# Mutating a nanobody against Glutaredoxin 3

The site on Glutaredoxin 3 posed a mixed chemical problem. A proline and a tryptophan protruded from a helix beside the cysteines, with positively charged lysines on one flank and loops with exposed backbone on the other. A binder had to cover nonpolar rings while accommodating the polar groups around them.

Target sequence: MTKVMMYTLSTCPWCKKTKQWFNDRNIPFDFVDYDKAEKDEQKVIQDRVRKENLTLSFPIVYIDDKVIQGYSPDKYDEMMSKK

Starting nanobody, numbered sequentially along its chain: EVQLVESGGGLVQAGDSLRLSCTASGRTSSIQLMAWFRQAPGKEREFVSVILWDDGSADYADSVRGRFSISADSAKNTVYLQMNSLKPEDTAVYYCAVRLGSDNSYSGSGDDFYHWGQGTQVTVSS

Folding the sequences together gives this model.
């Protein structure tokens, strides 16, 4: 089963649109709102984002072991098709 | 280059309403989103509200959610902030900001914005 997880902001319209895109297609996902996370978790996220050569800019969408930064339905479609 | 002009600030009493306007001019064809920030004396600038230019999707800081409403009139290149049930803690200089581009990701920080208005003062007395 494809595993989808994302880092988001609670105040970000693109994050809401991303969640809606997956919900509309009945694709389950987990998420963490970065702006609501405890400092320890924020540091873990910062370290992961840095290790992956990404900026701290949301949404960040993980589909299995692939990462897509930004609201990008075409890229989500591509990744879901390649599973 | 884009220029932003805010208006609508003033002195009001707690419980009152105000409507802020921000009009963009110049190279406006690549506006991606517009936002309101505010800065009270001695405090850091903080996020208030954001609207996506293409479909009007919006969001708000928790401190204003339910009281403030952001909207846009793309024909006039103008964004509005309707501020209802104002409280003394809403006292601040309110800044409009615009972000150009197409990358559809957001850090939640004012550092994402290169174009700012001059600010308009809102003062709410008790």
């Amino acid at each position: 089963m494809t595993k989808v997880m994302m880092y988001t902001l609670s105040t970000c319209p693109w994050c809401k649109k991303t969640k809606q895109w997956f919900n509309d297609r009945n694709i389950p996902f987990d998420f963490v709102d970065y702006d609501k996370a405890e400092k320890d978790e924020q540091k873990v996220i910062q370290d992961r984002v840095r290790k992956e050569n990404l900026t701290l800019s949301f949404p960040i969408v993980y589909i299995d072991d692939k990462v897509i930064q930004g609201y990008s339905p075409d890229k989500y479609d591509e990744m879901m098709s390649k599973k | 280059e884009v220029q932003l002009v805010e208006s609508g600030g003033g002195l009001v009493q707690a419980g009152d309403s105000l409507r802020l306007s921000c009009t963009a001019s110049g190279r406006t064809s690549s506006i991606q989103l517009m936002a309101w920030f505010r800065q009270a004396p001695g405090k850091e600038r903080e996020f208030v509200s954001v609207i996506l230019w293409d479909d009007g999707s919006a969001d708000y800081a928790d401190s204003v959610r339910g009281r403030f409403s952001i909207s846009a009139d793309s024909a006039k290149n103008t964004v509005y902030l309707q501020m209802n049930s104002l409280k003394p803690e809403d006292t601040a200089v309110y800044y409009c900001a615009v972000r150009l581009g197409s990358d559809n990701s957001y850090s939640g920080s004012g550092d994402d914005f290169y174009h700012w208005g001059q600010g308009t003062q809102v003062t709410v007395s008790s």

Nothing here was measured: the structures were predicted, and each change in binding reflects how a model rated that mutant's interface. Every mutant was made from the working design, the best one up to that point, and compared with it.

## L52I

The binder's Leu52, in CDR2, lay against the target's Pro13 and Trp14. Isoleucine left predicted affinity essentially unchanged, so leucine stayed. It touched the same two rings, suggesting that either aliphatic shape suited them.

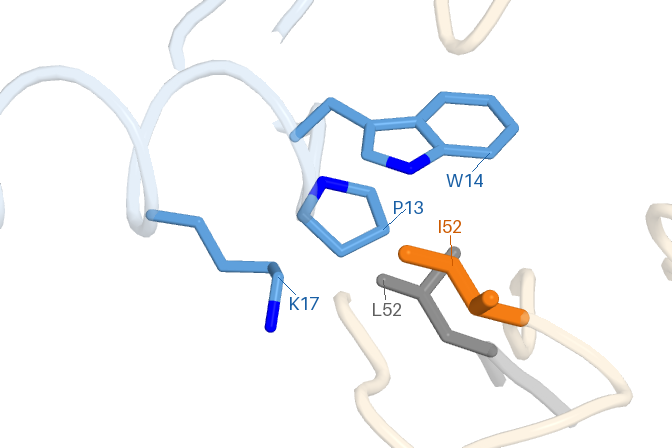
L52I beside target Pro13, Trp14 and Lys17, with the old side chain in gray, the new one in orange and target residues in blue. In every panel, a dashed line is a polar contact in that particular model; only those that persist from model to model count as bonds in the text.

## Y106F

Tyr106 in CDR3 rested on the target's Cys12 and Trp14, while its backbone hydrogen-bonded to target Ser57 and Phe58. Removing the hydroxyl was predicted to strengthen binding, and this mutant became the working design. Phenylalanine kept all those interactions, and the binder's Ser107 now met target Ser57. The hydroxyl had lacked a hydrogen-bond partner, so shedding it may have eased burial of the ring.

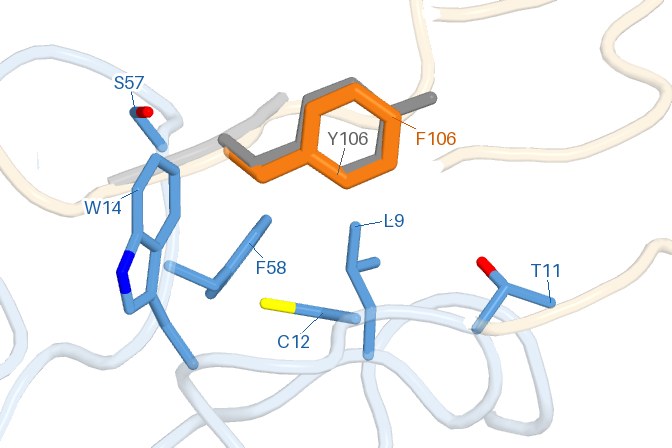
Y106F among target Leu9, Thr11, Cys12, Trp14, Ser57 and Phe58.

## N104Y and F106Y

Asn104 in CDR3 touched the target's Trp14 and Tyr71, bonding to the Tyr71 backbone through both its side chain and its main chain. It became tyrosine, as did Phe106 beside target Cys12 and Trp14. The pair was computed to be strongly unfavorable and was discarded. Tyr104 lost the side-chain hydrogen bond, and the binder's Ser107 left target Ser57. The missing bond plausibly mattered, although the earlier gain at 106 had also been undone.

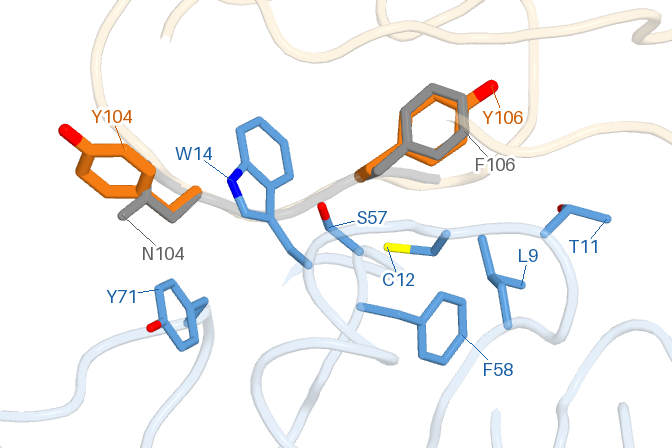
N104Y and F106Y with target Cys12, Trp14, Phe58, Tyr71 and neighbors.

## V50A and F106Y

Val50 in CDR2 sat on the target's Pro13. It was shortened to alanine, while Phe106, against target Cys12 and Trp14, reverted to tyrosine. Predicted affinity decreased sharply, and neither mutation was kept. Tyr106 found a hydrogen bond to the target's Thr11 backbone, but the binder's Asp59 lost its salt bridge to target Lys16. Alanine still reached Pro13 and probably covered it less well, though its share of the loss was not isolated.

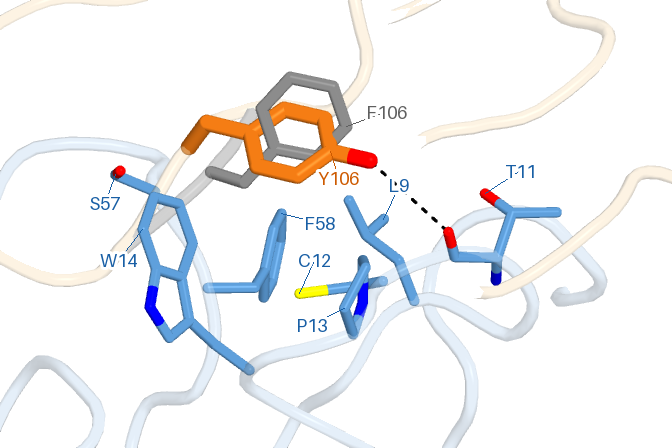
F106Y near target Thr11, Cys12, Pro13, Trp14 and Phe58.

## D55K

Asp55 in CDR2 formed a salt bridge with the target's Lys17. Reversing its charge was expected to hurt badly, so aspartate remained. Lys55 hardly reached Lys17, and the likely cost was an attractive pair replaced by two positive charges.

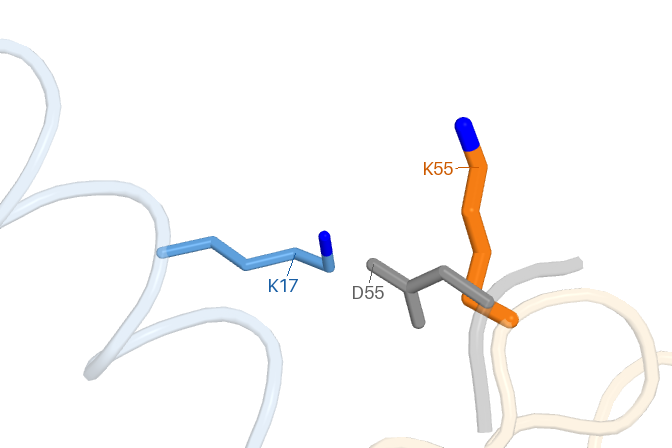
D55K beside target Lys17.

## L33V

Leu33 in CDR1 leaned on the target's Trp14. Valine made no appreciable difference to predicted binding and was not adopted. It still met the indole, so a shorter aliphatic side chain apparently sufficed. Elsewhere, the binder's Phe106 gained contact with target Leu9, while its Ser107 lost target Ser57.

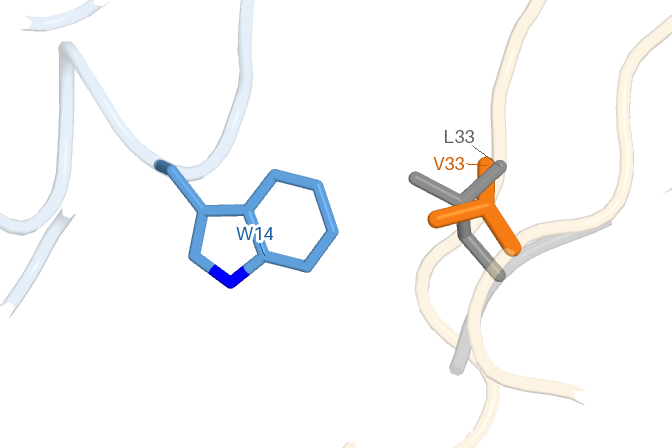
L33V against target Trp14.

## L33F

The same Leu33, against target Trp14, was next changed to phenylalanine. This was predicted to weaken binding greatly, and leucine was retained. Phe33 still touched Trp14, so the contacts offered no clear explanation. A larger, rigid ring may have fitted poorly where aliphatic side chains sat comfortably.

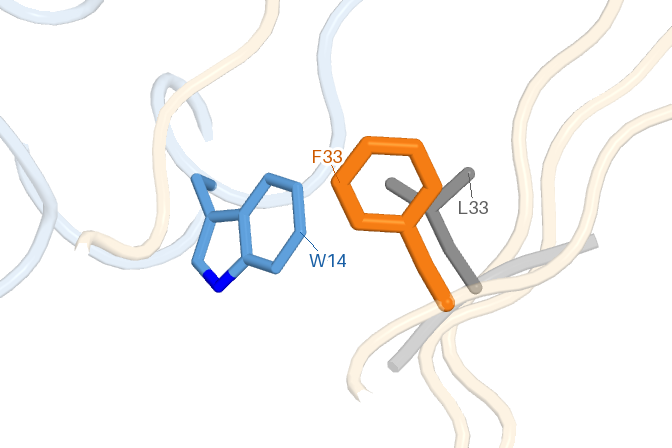
L33F against target Trp14.

## L33I, L52I and A58P

Leu33 touched the target's Trp14, Leu52 touched its Pro13 and Trp14, and Ala58 in CDR2 only grazed Pro13. With two isoleucines and a proline in their places, predicted affinity increased, and all three entered the working design. Their contacts were much as before, though the binder's Phe106 now reached target Thr11. Branched side chains and proline might have stiffened the loops. L52I alone had been neutral, but no single mutation could be credited.

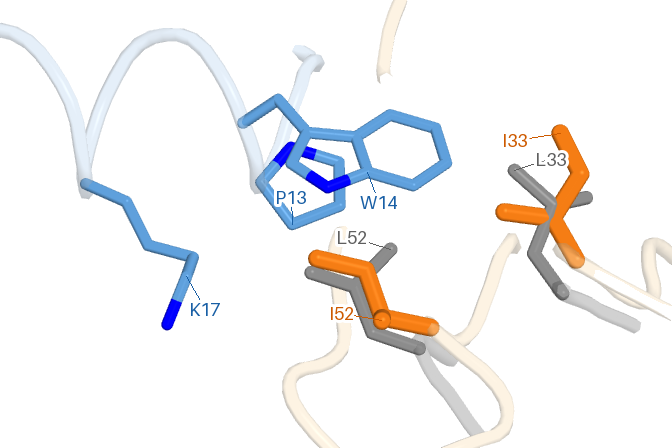
L33I and L52I around target Pro13, Trp14 and Lys17.

## N104W

Asn104, touching target Trp14 and hydrogen-bonded to the Tyr71 backbone, was now changed by itself. Tryptophan was computed to be highly unfavorable and was dropped. Like tyrosine earlier, it kept the ring contacts and main-chain bond but lost the side-chain bond. A small amide able to pair with the target's backbone seemed worth more than extra aromatic surface.

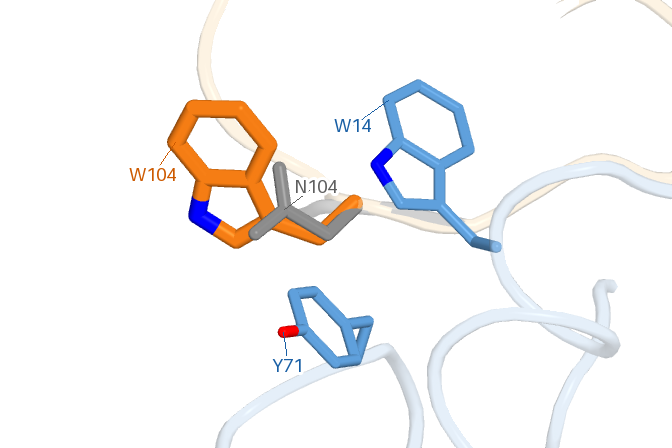
N104W with target Trp14 and Tyr71.

## Q32N and S57V

Gln32 in CDR1 lay on the target's Trp14, and the binder's own Ser57, in CDR2, only brushed target Pro13 and Lys17. Together, asparagine and valine were expected to help, and both were carried forward. Asn32 stayed on Trp14, while Val57 settled against Pro13 and Lys17, perhaps supplying useful nonpolar cover.

The binder's Pro58 also gained a backbone hydrogen bond to target Lys16. That lysine lost its salt bridge with binder Asp59, but also its like-charged neighbor, binder Arg65. The two mutations' contributions could not be separated.

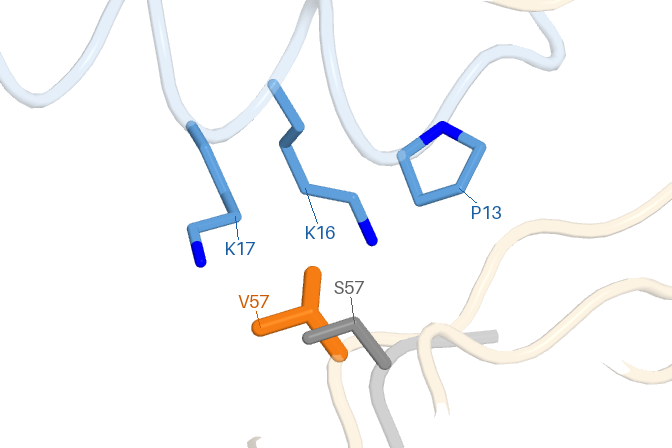
S57V near target Pro13, Lys16 and Lys17.

## I52E

By now the binder's Ile52 contacted target Lys17 as well as Pro13 and Trp14. Glutamate brought a large decrease in predicted affinity and was rejected. It did form a salt bridge with Lys17, but it also placed a carboxylate against two nonpolar rings. Stripping water from that charge probably cost more than the bridge returned.

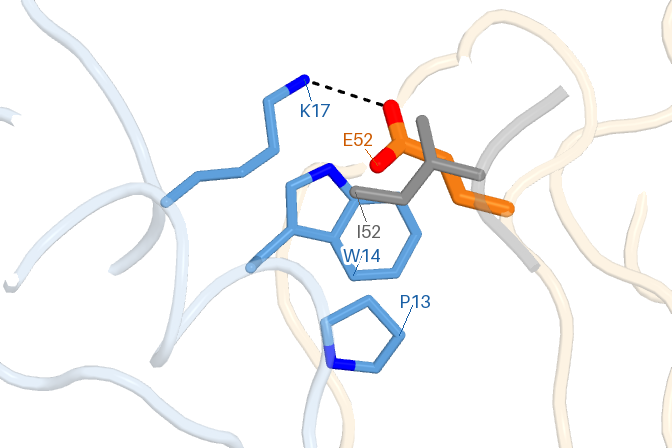
I52E with target Pro13, Trp14 and Lys17.

## D103R and S107D

In CDR3, Asp103 skimmed the target's Trp14 and Ser107 rested against target Ser57. Arginine and aspartate at these positions were predicted to weaken binding considerably, and neither was retained. Arg103 lay against Trp14 and Tyr71, but Asp107 left Ser57, and the binder's Ser105 lost target Phe58. Disturbed seating of CDR3 was a plausible cause, and either new charge could have produced it.

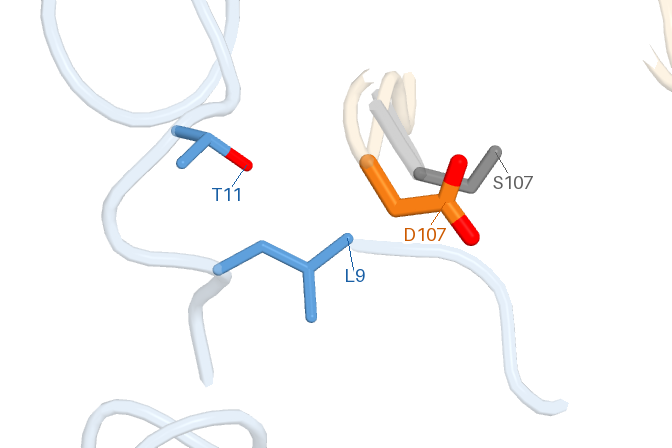
S107D near target Leu9 and Thr11, with the old binder laid onto the new pose.

## I33F, R99E and G108Y

Ile33 contacted the target's Trp14. In CDR3, Arg99 lay at the fringe of that ring, and Gly108 at the fringe of target Leu9. The triple mutant was expected to hurt severely and was set aside. The model could not place it reliably, so no new contacts could be trusted. Phenylalanine at 33 had already fared poorly alone, but the other mutations may have added to the damage.

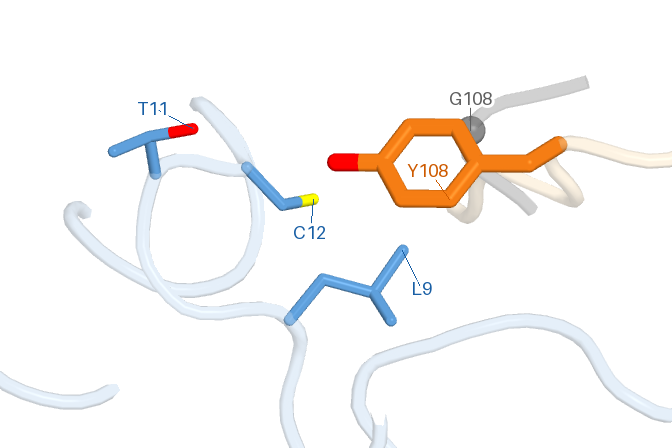
G108Y near target Leu9, Thr11 and Cys12.

## I33L, I52L and S107F

Ile33 and Ile52, both on target Trp14, returned to leucine, while Ser107, against target Ser57, became phenylalanine. Predicted affinity fell steeply, and the working design stood. Phe107 reached the target's Tyr34, Leu56 and Phe58 in place of Ser57, and Leu52 lacked isoleucine's contact with Lys17. The added bulk may have shifted CDR3, although the reversions also dismantled part of an earlier favorable combination.

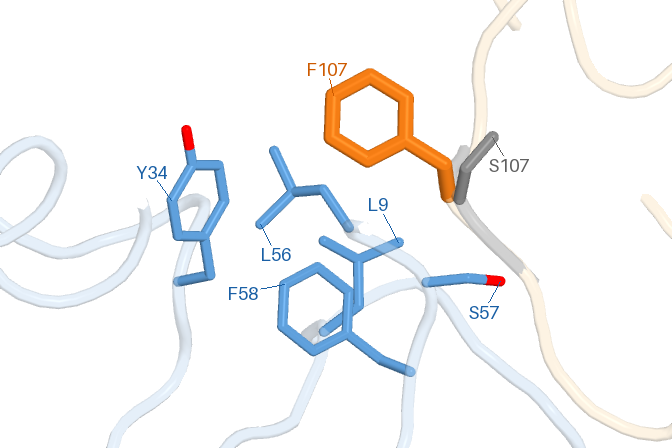
S107F among target Leu9, Tyr34, Leu56, Ser57 and Phe58.

## G108T

The binder's Gly108 made only glancing contact with target Leu9. Threonine was computed to be markedly unfavorable, so glycine stayed. Thr108 merely brushed Leu9 and Thr11, while the neighboring Ser107 lost target Ser57. The loop may have needed glycine's backbone freedom, or simply its lack of bulk.

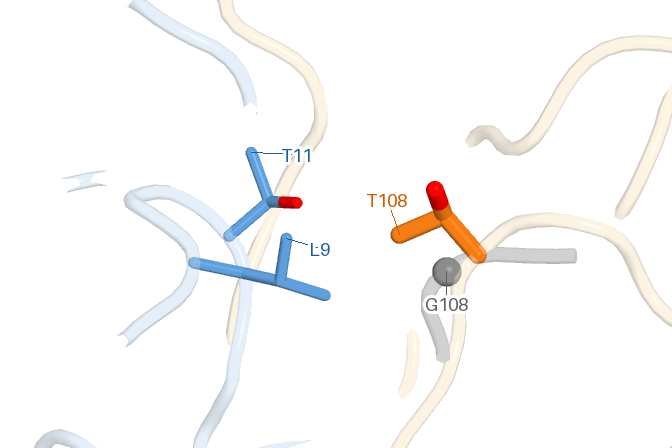
G108T beside target Leu9 and Thr11.

## S105P

Ser105 in CDR3 hydrogen-bonded to the target's Ser57 and lay against both it and Phe58. Proline was predicted to weaken binding drastically and was not kept. The modelled complex was too uncertain to interpret. Proline offers neither a hydroxyl nor a backbone NH, and its ring could have distorted a stretch whose neighbors both bonded to the target's main chain.

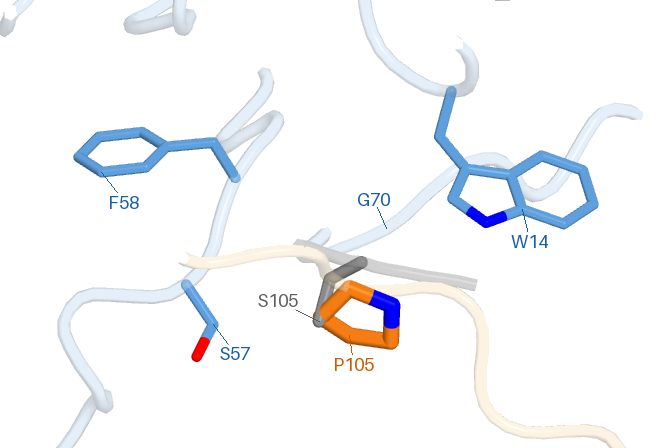
S105P near target Trp14, Ser57, Phe58 and Gly70.

## V50S, D55N and S107W

The binder's Val50 covered target Pro13, Asp55 paired with target Lys17, and Ser107 touched target Ser57. Replacing all three was expected to hurt greatly, and the mutant was discarded. No dependable binding arrangement emerged. Lost nonpolar cover, a lost charge and added bulk in CDR3 were all possible causes.

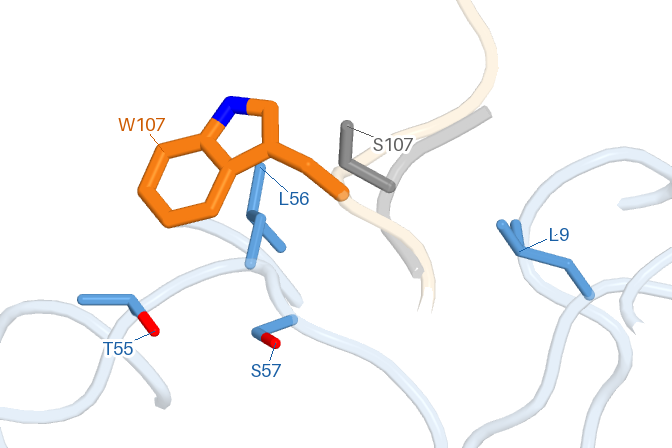
S107W near target Leu9, Thr55, Leu56 and Ser57.

## D55K, D103Y and N104L

Here the binder's Asp55 (paired with target Lys17), Asp103 (just reaching target Trp14) and Asn104 (bonded to target Tyr71) changed together. Predicted affinity was far lower, with no credible placement on the target, and none was adopted. D55K had been costly alone, and leucine cannot make asparagine's side-chain hydrogen bond. The effect of Tyr103 remained unknown.

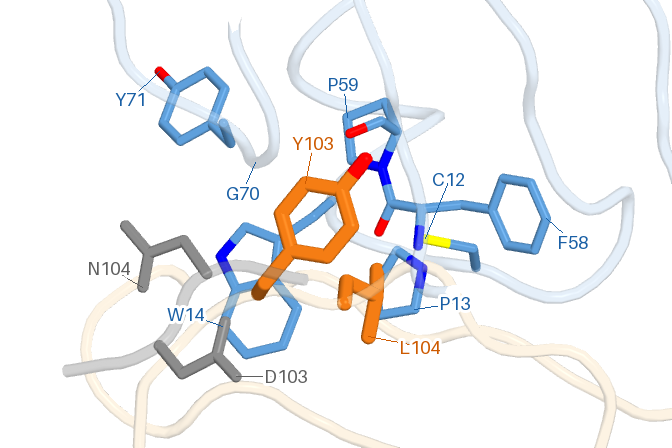
N104L and D103Y near target Pro13, Trp14, Phe58 and Tyr71, with the mutant laid onto the earlier design's pose.

## The resulting design

The best design carried Q32N, L33I, L52I, S57V, A58P and Y106F. It was predicted to bind far more strongly than the starting nanobody, and its interface was modelled with confidence.

Final sequence: EVQLVESGGGLVQAGDSLRLSCTASGRTSSINIMAWFRQAPGKEREFVSVIIWDDGVPDYADSVRGRFSISADSAKNTVYLQMNSLKPEDTAVYYCAVRLGSDNSFSGSGDDFYHWGQGTQVTVSS

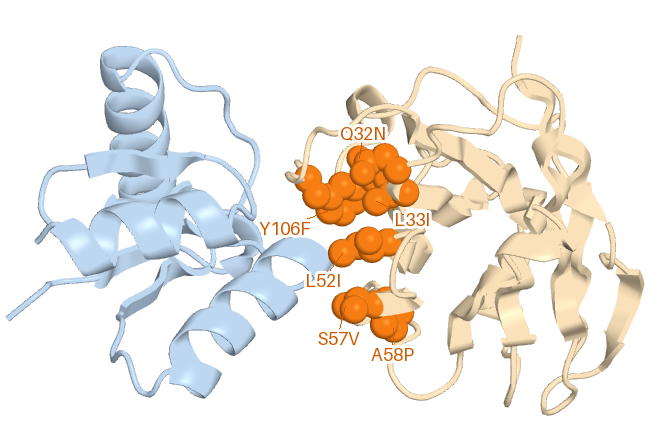
The final complex, with the target in pale blue, the binder in pale orange and side chains that differ from the start as orange spheres.

## What this target wants

The predictions favored compact nonpolar cover for the target's Pro13 and Trp14: aliphatic side chains at binder positions 33 and 52, and phenylalanine at 106. Valines at 50 and 57 completed that cover, though both were tested only in combinations.

Around this core, they favored specific polar partners: Asp55 opposite target Lys17, Asn104 against the Tyr71 backbone, and Ser105 beside target Ser57. The main chain at binder positions 104 and 106 bonded to the target's loops, and the best design kept small residues at 107 and 108. Binder Phe47, Asp59 and Asp62 also contacted the target but were never varied.

The predictions argued against aromatic rings at 33 or 104, a carboxylate at 52, a positive charge at 55, proline at 105, and replacing Gly108. A new salt bridge or extra contacts did not by themselves raise predicted affinity, and the favorable mutants all involved modest changes in side-chain size.